# Shaping a nanobody against Bacillota Hsp90

A helical tyrosine, accompanied by several phenylalanines, marks this site on the heat-shock protein Hsp90 from Bacillota. The binder is a nanobody whose three binding loops, CDR1 to CDR3, all reach the site. Every structure and binding outcome below is computed, and none is measured.

Target sequence, possibly a single domain: MAVIDSVKELVAAPSVCPEAKEAGEKYLAAVGTDEQKKAAEMLVTELEEDVLTLDQNIEFFGSPAAAQKFGKEAAEGYLAHFKEAKAAGEKWCDCPACAAGKAVLDHKEEL

Starting nanobody: EVQLVESGGGVVQPGGSLRLSCAASGFDSIYSILYWYRQAAGIERELIASITYRGYTDYVDSVKGRFTISRDNSENTMYLQMNSLRAEDTGLYYCAKDEVYIKPDRGGYYEETYWGQGTLVTVSS

Structure prediction before any mutation:
Amino acid sequence: MAVIDSVKELVAAPSVCPEAKEAGEKYLAAVGTDEQKKAAEMLVTELEEDVLTLDQNIEFFGSPAAAQKFGKEAAEGYLAHFKEAKAAGEKWCDCPACAAGKAVLDHKEEL
Amino acid sequence: EVQLVESGGGVVQPGGSLRLSCAASGFDSIYSILYWYRQAAGIERELIASITYRGYTDYVDSVKGRFTISRDNSENTMYLQMNSLRAEDTGLYYCAKDEVYIKPDRGGYYEETYWGQGTLVTVSS
């Protein structure tokens, strides 16, 4: 899959955060222009902050903040889900936005 | 942009049932939380039920066993099944959404809250 297709999947993903969506859209608009390299650098920087590892999700959903926001039962359920994924050998959050973002990062030199 | 539109409100006799829908559009993260609130005349809006993306639910005591919240993530739609309705359930029912973003570098997360316009439920005796 070409990296530009992964950027399009990222922007279309229901779970994409607004910053990543904006960075992806700016990259797509800049393709073929003098701004493409700068837009690519901004997109990579944003994605390096946004694509979550399972370890980061485990840390968050095990925290008091997650229990406060989601409720204790729900936070424990999310935590168990991500621990199960990690035990199965996965390393990265598997939501559509994270999967697409990881694909972009894996091919960032092609941007 | 996230938009929420409620439907399904109406007039019903005590003991009756109604099913409310909340059609959402826009972003829908796997960390999002959907809510139903209600507001009776002259009082503050009350949270009555919540549901996470993964289906974890919570209810206030006054509706437990009578109301069931659910969501269909493929249709980006939330529902409230209301059974055994009482006069005290009369009010304007709102759906609300917290879009929740996990940002470890920003203290763990941030959120934005969106509201629908409300749908009226009247339980007349």

Numbering is sequential along each chain and follows no antibody scheme. Initially, CDR1 and CDR2 meet the tyrosine, target Y78, while CDR3 lies against target F60, F61 and F70 and forms several salt bridges. Each trial is compared with the working design, the best so far.

Trial 1. For the T52F variant, predicted binding is worse. Binder T52, in CDR2, rests against target Y78, whereas the variant has no reliable bound structure. A phenyl ring may be too bulky here.

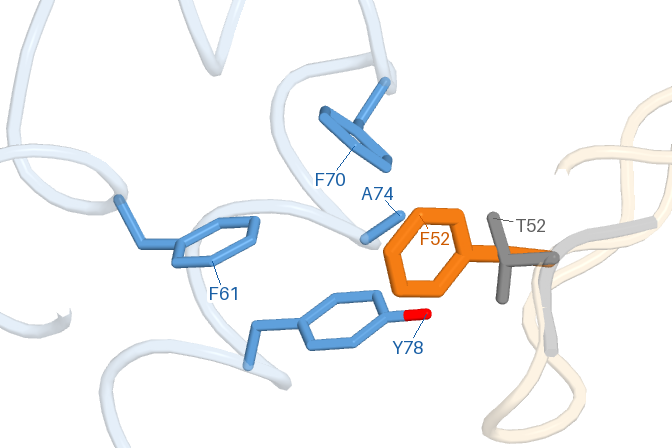
T52F, overlaid on the earlier pose, with the old side chain gray, the new one orange and target F61, F70, A74 and Y78 blue. Each close-up shows one of several predicted models, with close polar atoms joined by dashes; the text counts only contacts that most of the models share.

Trial 2. I30E yields a looser predicted binder. In CDR1, I30 touches target C95 and hydrogen-bonds through its backbone to target Y78. The variant cannot be placed confidently. Glutamate offers the same backbone groups, so the likelier problem is a charge replacing a nonpolar contact.

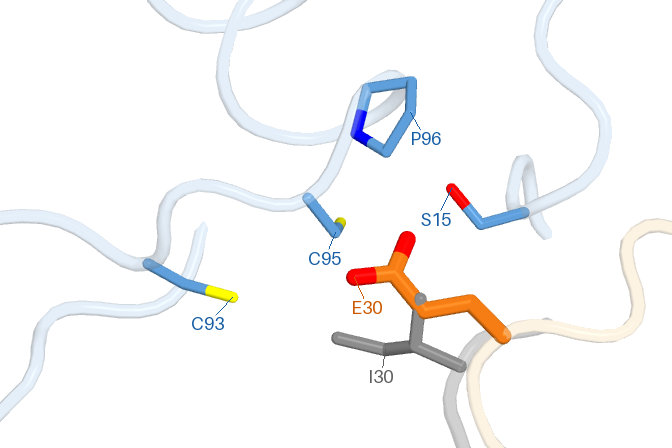
I30E on the earlier pose, with target S15, C93, C95 and P96.

Trial 3. Variant D98R is predicted to lower affinity. D98, in CDR3, forms a salt bridge with target K69. No dependable pose emerges with arginine, but repulsion between two positive side chains is a plausible cause.

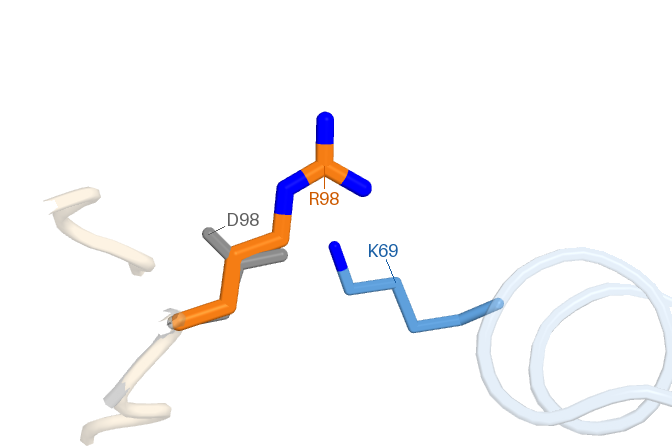
D98R on the earlier pose, with target K69.

Trial 4. The model says S29L with I30N weakens the interface. These CDR1 positions originally contact target S15 and C95, respectively, and the variant's placement is uncertain. Either added bulk at 29 or lost hydrophobicity at 30 could be responsible.

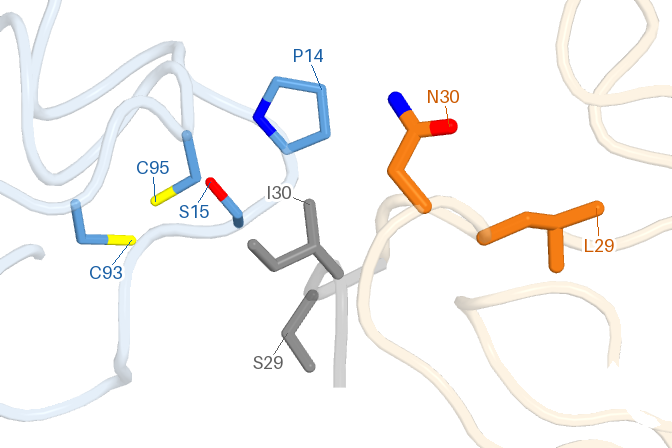
S29L and I30N on the earlier pose, with target P14, S15, C93 and C95.

Trial 5. All told, the S29W and Y110H variant is predicted to bind more weakly. Binder S29 sits against target S15, while Y110 in CDR3 only grazes target P18. Tryptophan may crowd its neighbors, but the new contacts are unresolved and neither substitution is isolated.

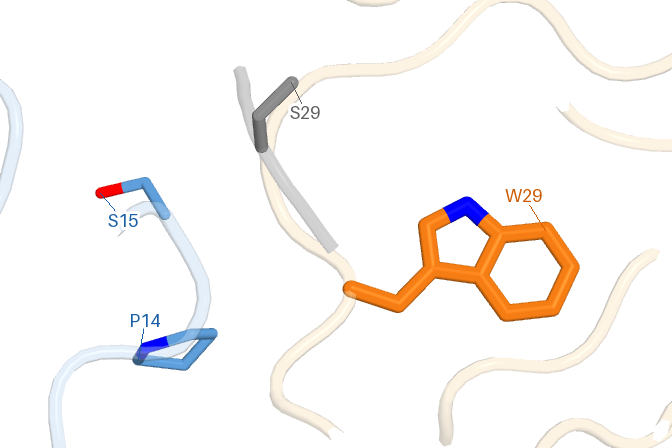
S29W on the earlier pose, with target P14 and S15.

Trial 6. Taken together, I33F and Y56L are expected to loosen binding. I33 in CDR1 meets target K69 and F70, and Y56 in CDR2 covers target E73, A74 and G77. The variant finds no convincing pose, leaving unclear which change of shape hurts.

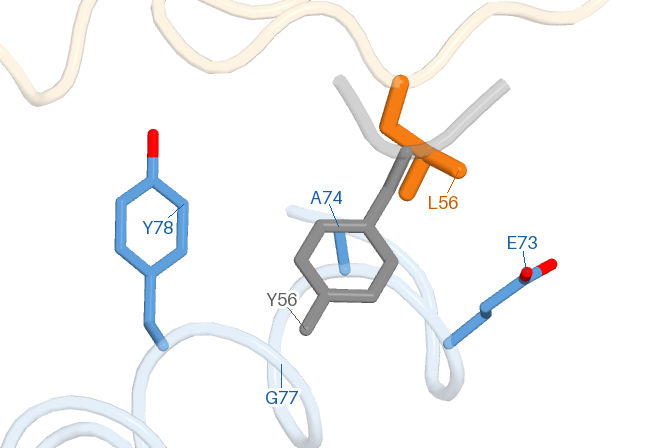
Y56L, with target E73, A74, G77 and Y78.

Trial 7. For the Y31F variant, predicted binding is better. Y31, in CDR1, touches target L52 and F61 and hydrogen-bonds to target N57. Phenylalanine gives up that bond and sits among target F61, Y78 and F82. Removing the hydroxyl apparently lets the ring settle into an aromatic cluster, outweighing the packing lost by binder T52 against target Y78 and binder E111 against target K69. Y31F enters the working design.

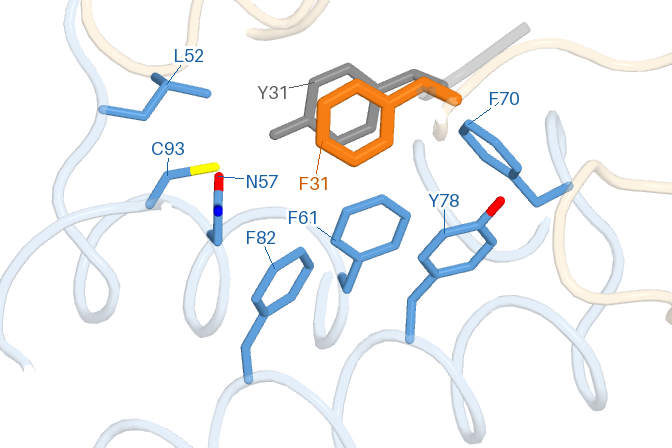
Y31F, with target L52, N57, F61, F70, Y78, F82 and C93.

Trial 8. D28T with Y110E yields a binder predicted to roughly match the working design. Position 28 in CDR1 stays at the margin, near target P14. Y110 now lies against target P18 and E19, hydrogen-bonding to the latter, whereas glutamate makes no lasting contact. The contacts do not explain why this loss is tolerated. Neither substitution is kept.

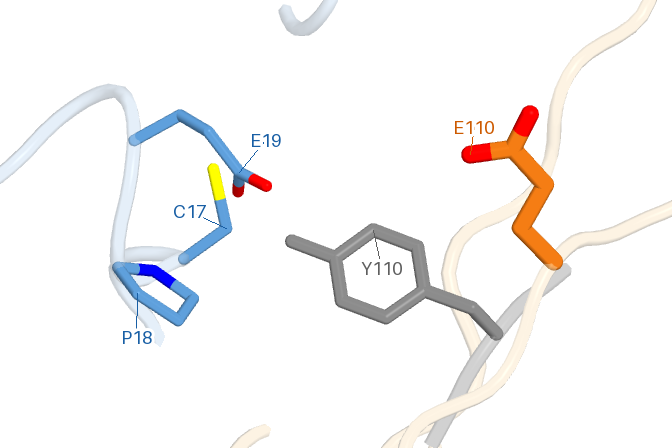
Y110E, with target C17, P18 and E19.

Trial 9. The variant carrying T52V and Y56V is predicted to enhance affinity. Binder T52 only brushes target F70, A74 and Y78, while V52 packs against A74. Binder V56 retains target E73 and A74 but gives up G77. Valine resembles threonine in shape without its hydroxyl, which may suit this nonpolar surface, though either substitution could supply the gain. Both are carried forward.

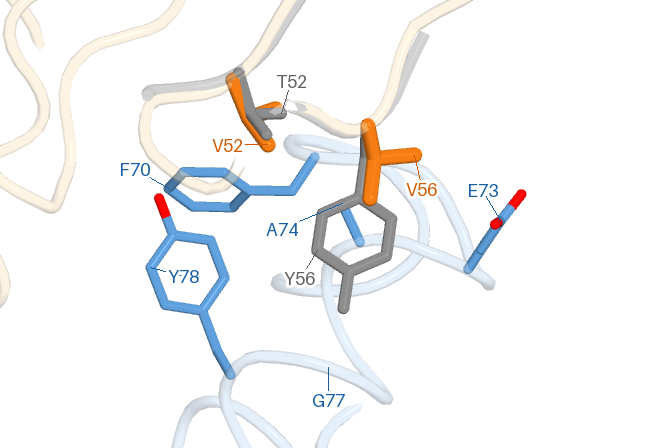
T52V and Y56V, with target F70, E73, A74, G77 and Y78.

Trial 10. The model says I30Y with D98L weakens the interface. Binder Y30 preserves the contacts with target Y78, F82 and C95 and adds a hydrogen bond to target H81. Binder L98 still touches target K69 but cannot form a salt bridge, and that lysine gains packing from binder E111 while losing it from I33. The missing charge pair is a reasonable suspect, consistent with D98R.

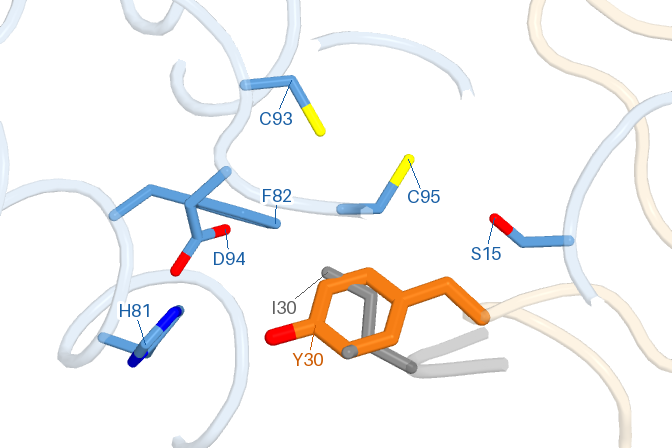
I30Y, with target S15, H81, F82, C93, D94 and C95.

Trial 11. All told, the V52F and R54I variant is predicted to bind much more weakly. In CDR2, F52 reaches target F70 as well as A74. Binder I54 keeps target Y78 but trades H81 for A74 and G77, and binder I33 loses target K69. Crowding at 52 would agree with trial 1, although losing the histidine contact may also matter.

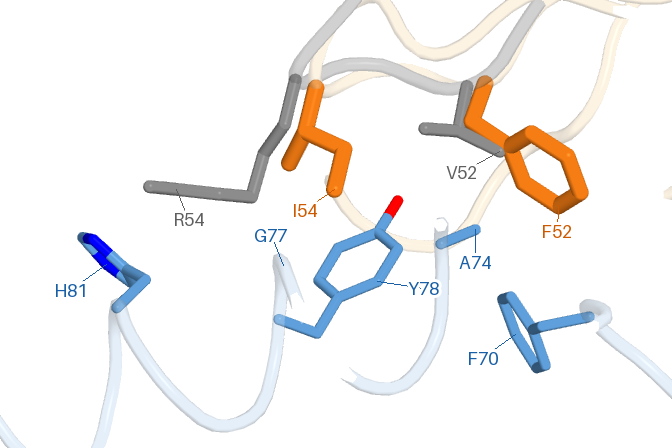
V52F and R54I, with target F70, A74, G77, Y78 and H81.

Trial 12. Taken alone, the E111D variant is expected to bind about as tightly as the working design. The shorter CDR3 side chain keeps the salt bridge to target K69 and also packs against it. Either acid seems to serve, and E111 stays.

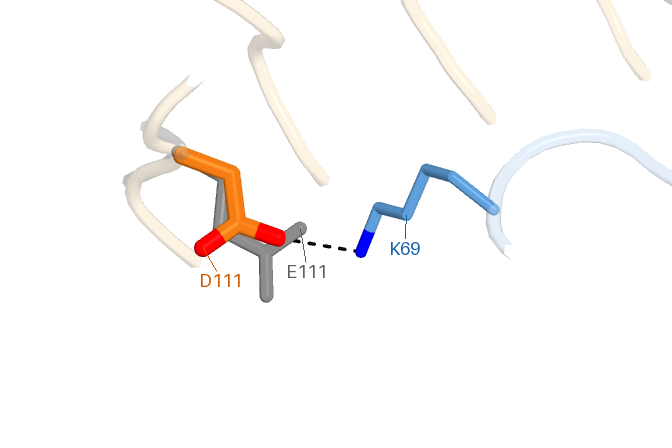
E111D, with target K69.

Trial 13. For the D105G variant, predicted binding is essentially unchanged. D105 in CDR3 only skims target E49, and glycine has no stable contact, so there is probably little to lose. D105 is retained.

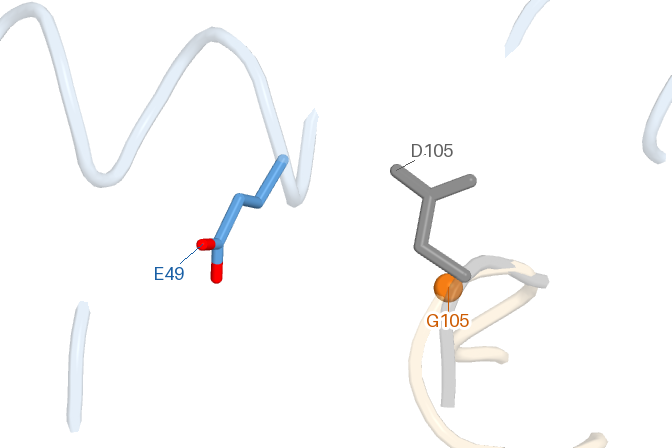
D105G, with target E49.

Trial 14. S29L with Y53V yields a far looser predicted binder. Binder S29 contacts target S15, and Y53 in CDR2 scarcely reaches target Y78. The variant has no trustworthy pose. Enlarging residue 29 again accompanies a loss, but Y53 might also support its loop's shape.

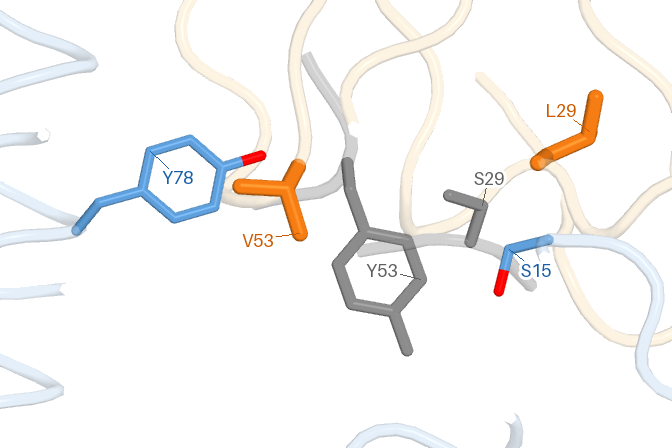
S29L and Y53V on the earlier pose, with target S15 and Y78.

Trial 15. The variant carrying D28M and S29Q is predicted to lower affinity. Binder D28 now rests on target P14, a contact methionine fails to hold. Binder Q29 touches both P14 and S15 of the target, where serine meets only S15. That wider reach may displace the loop, though the two effects cannot be separated.

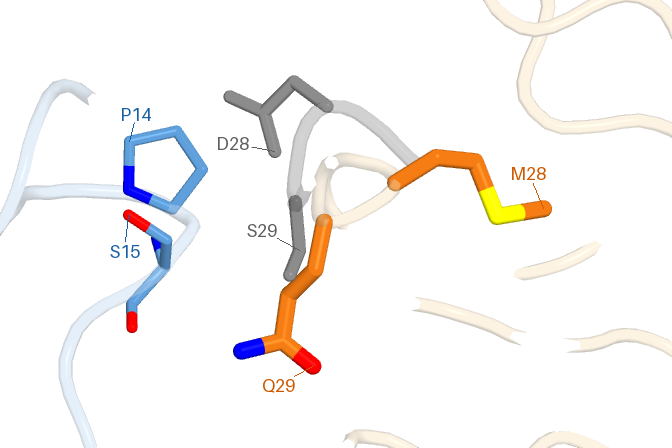
D28M and S29Q, with target P14 and S15.

Trial 16. The model says V52L greatly weakens the interface. Leucine touches target A74 as valine does, but binder V56 loses its hold on target E73 and A74. One extra carbon, with the branch farther from the backbone, seems enough to lever part of CDR2 off the helix. A substitution can thus keep its own contact while costing a neighbor's.

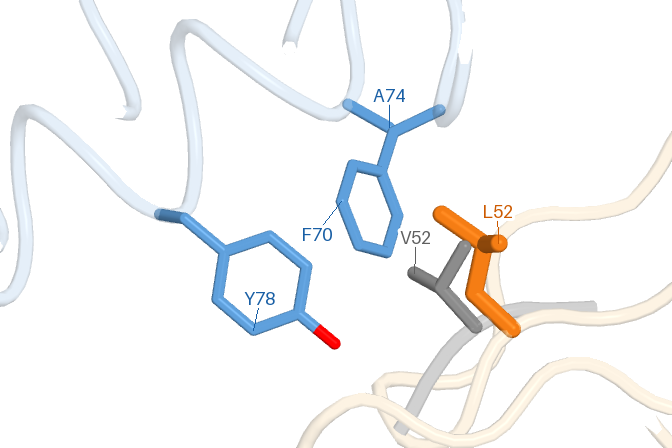
V52L, with target F70, A74 and Y78.

Trial 17. All told, the S32A and R54F variant is predicted to bind more strongly. Position 32 in CDR1 only grazes target Y78, before and after. Binder F54 meets target Y78 and H81 as arginine does, but a rigid, uncharged ring may fit those rings better. Binder V52 also gains target Y78, while binder I30 loses target C95. The credit belongs to the pair, and both substitutions join the working design.

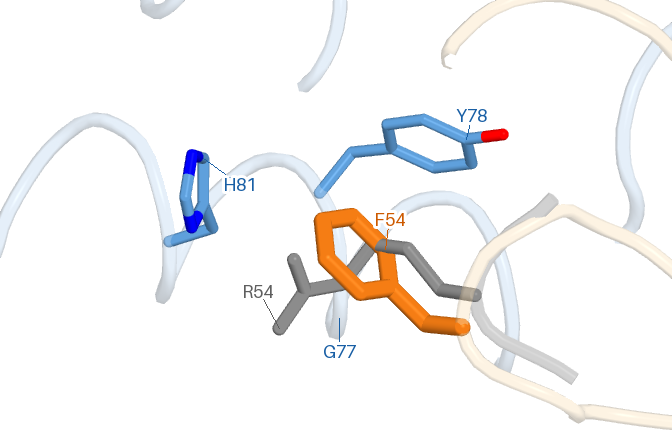
R54F, with target G77, Y78 and H81.

Trial 18. Taken together, F54T and V100M are expected to loosen binding greatly. Binder T54 loses both Y78 and H81 of the target, while M100 in CDR3 adds target K69 to the existing contact with F70. Binder I30 and F31 gain target C95, but F31 leaves target Y78 and binder Y109 leaves target K69. Stripping two rings away from Y78 plausibly explains much of the damage, though either substitution may contribute.

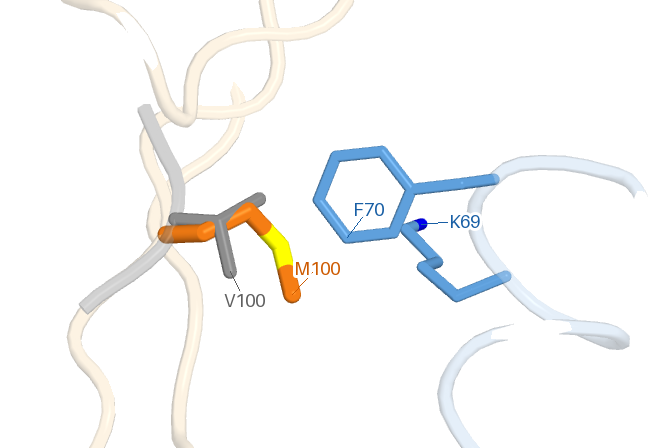
V100M, with target K69 and F70.

Trial 19. For the F54L and D105E variant, predicted binding is worse. Binder L54 keeps target Y78 but exchanges H81 for G77, and binder Y53 gains a backbone hydrogen bond to target Y78. Either acid at 105 only brushes target E49 and Q56, so the lost ring at 54 is the likelier cause.

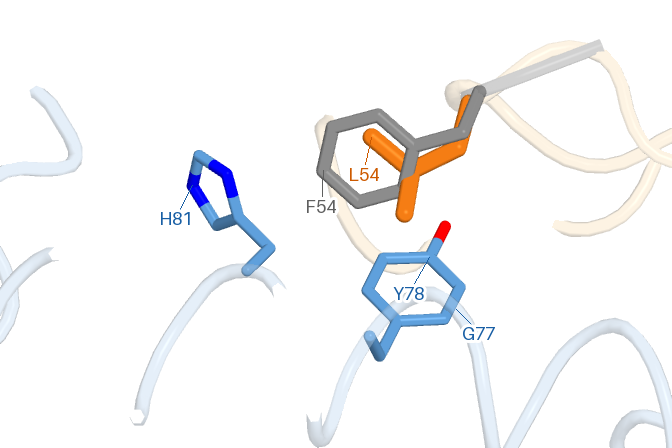
F54L, with target G77, Y78 and H81.

The best design is that of trial 17, carrying Y31F, S32A, T52V, R54F and Y56V. It is predicted to bind far better than the starting nanobody, with moderate confidence in its modeled interface.

Final sequence: EVQLVESGGGVVQPGGSLRLSCAASGFDSIFAILYWYRQAAGIERELIASIVYFGVTDYVDSVKGRFTISRDNSENTMYLQMNSLRAEDTGLYYCAKDEVYIKPDRGGYYEETYWGQGTLVTVSS

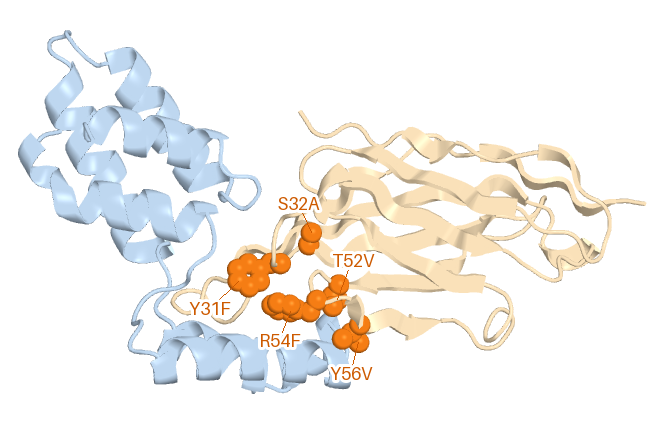
The final complex, with the target pale blue, the binder pale orange and the side chains that differ from the start as orange spheres.

The predictions favor a binder that surrounds target Y78 with well-fitted nonpolar side chains. Phenylalanine at binder position 31, against target F61, Y78 and F82, has the most direct support. Position 52 appears to need a small residue branched near the backbone, such as valine. Paired substitutions support phenylalanine at 54, against target Y78 and H81, along with valine at 56 and alanine at 32. Isoleucine remains the preferred residue at 30.

In CDR3, the predictions favor aspartate at 98 facing target K69, with either acid at 111. Binder Y101, I102 and P104 supply further packing, and K103 and R106 pair with target acids, although no trial tests these positions. Position 105 appears more forgiving. The changes to avoid are leucine or phenylalanine at 52, glutamate at 30 and a positive charge at 98. On the less direct evidence of paired substitutions, the predictions also discourage enlarging S29 or giving up the ring at 54.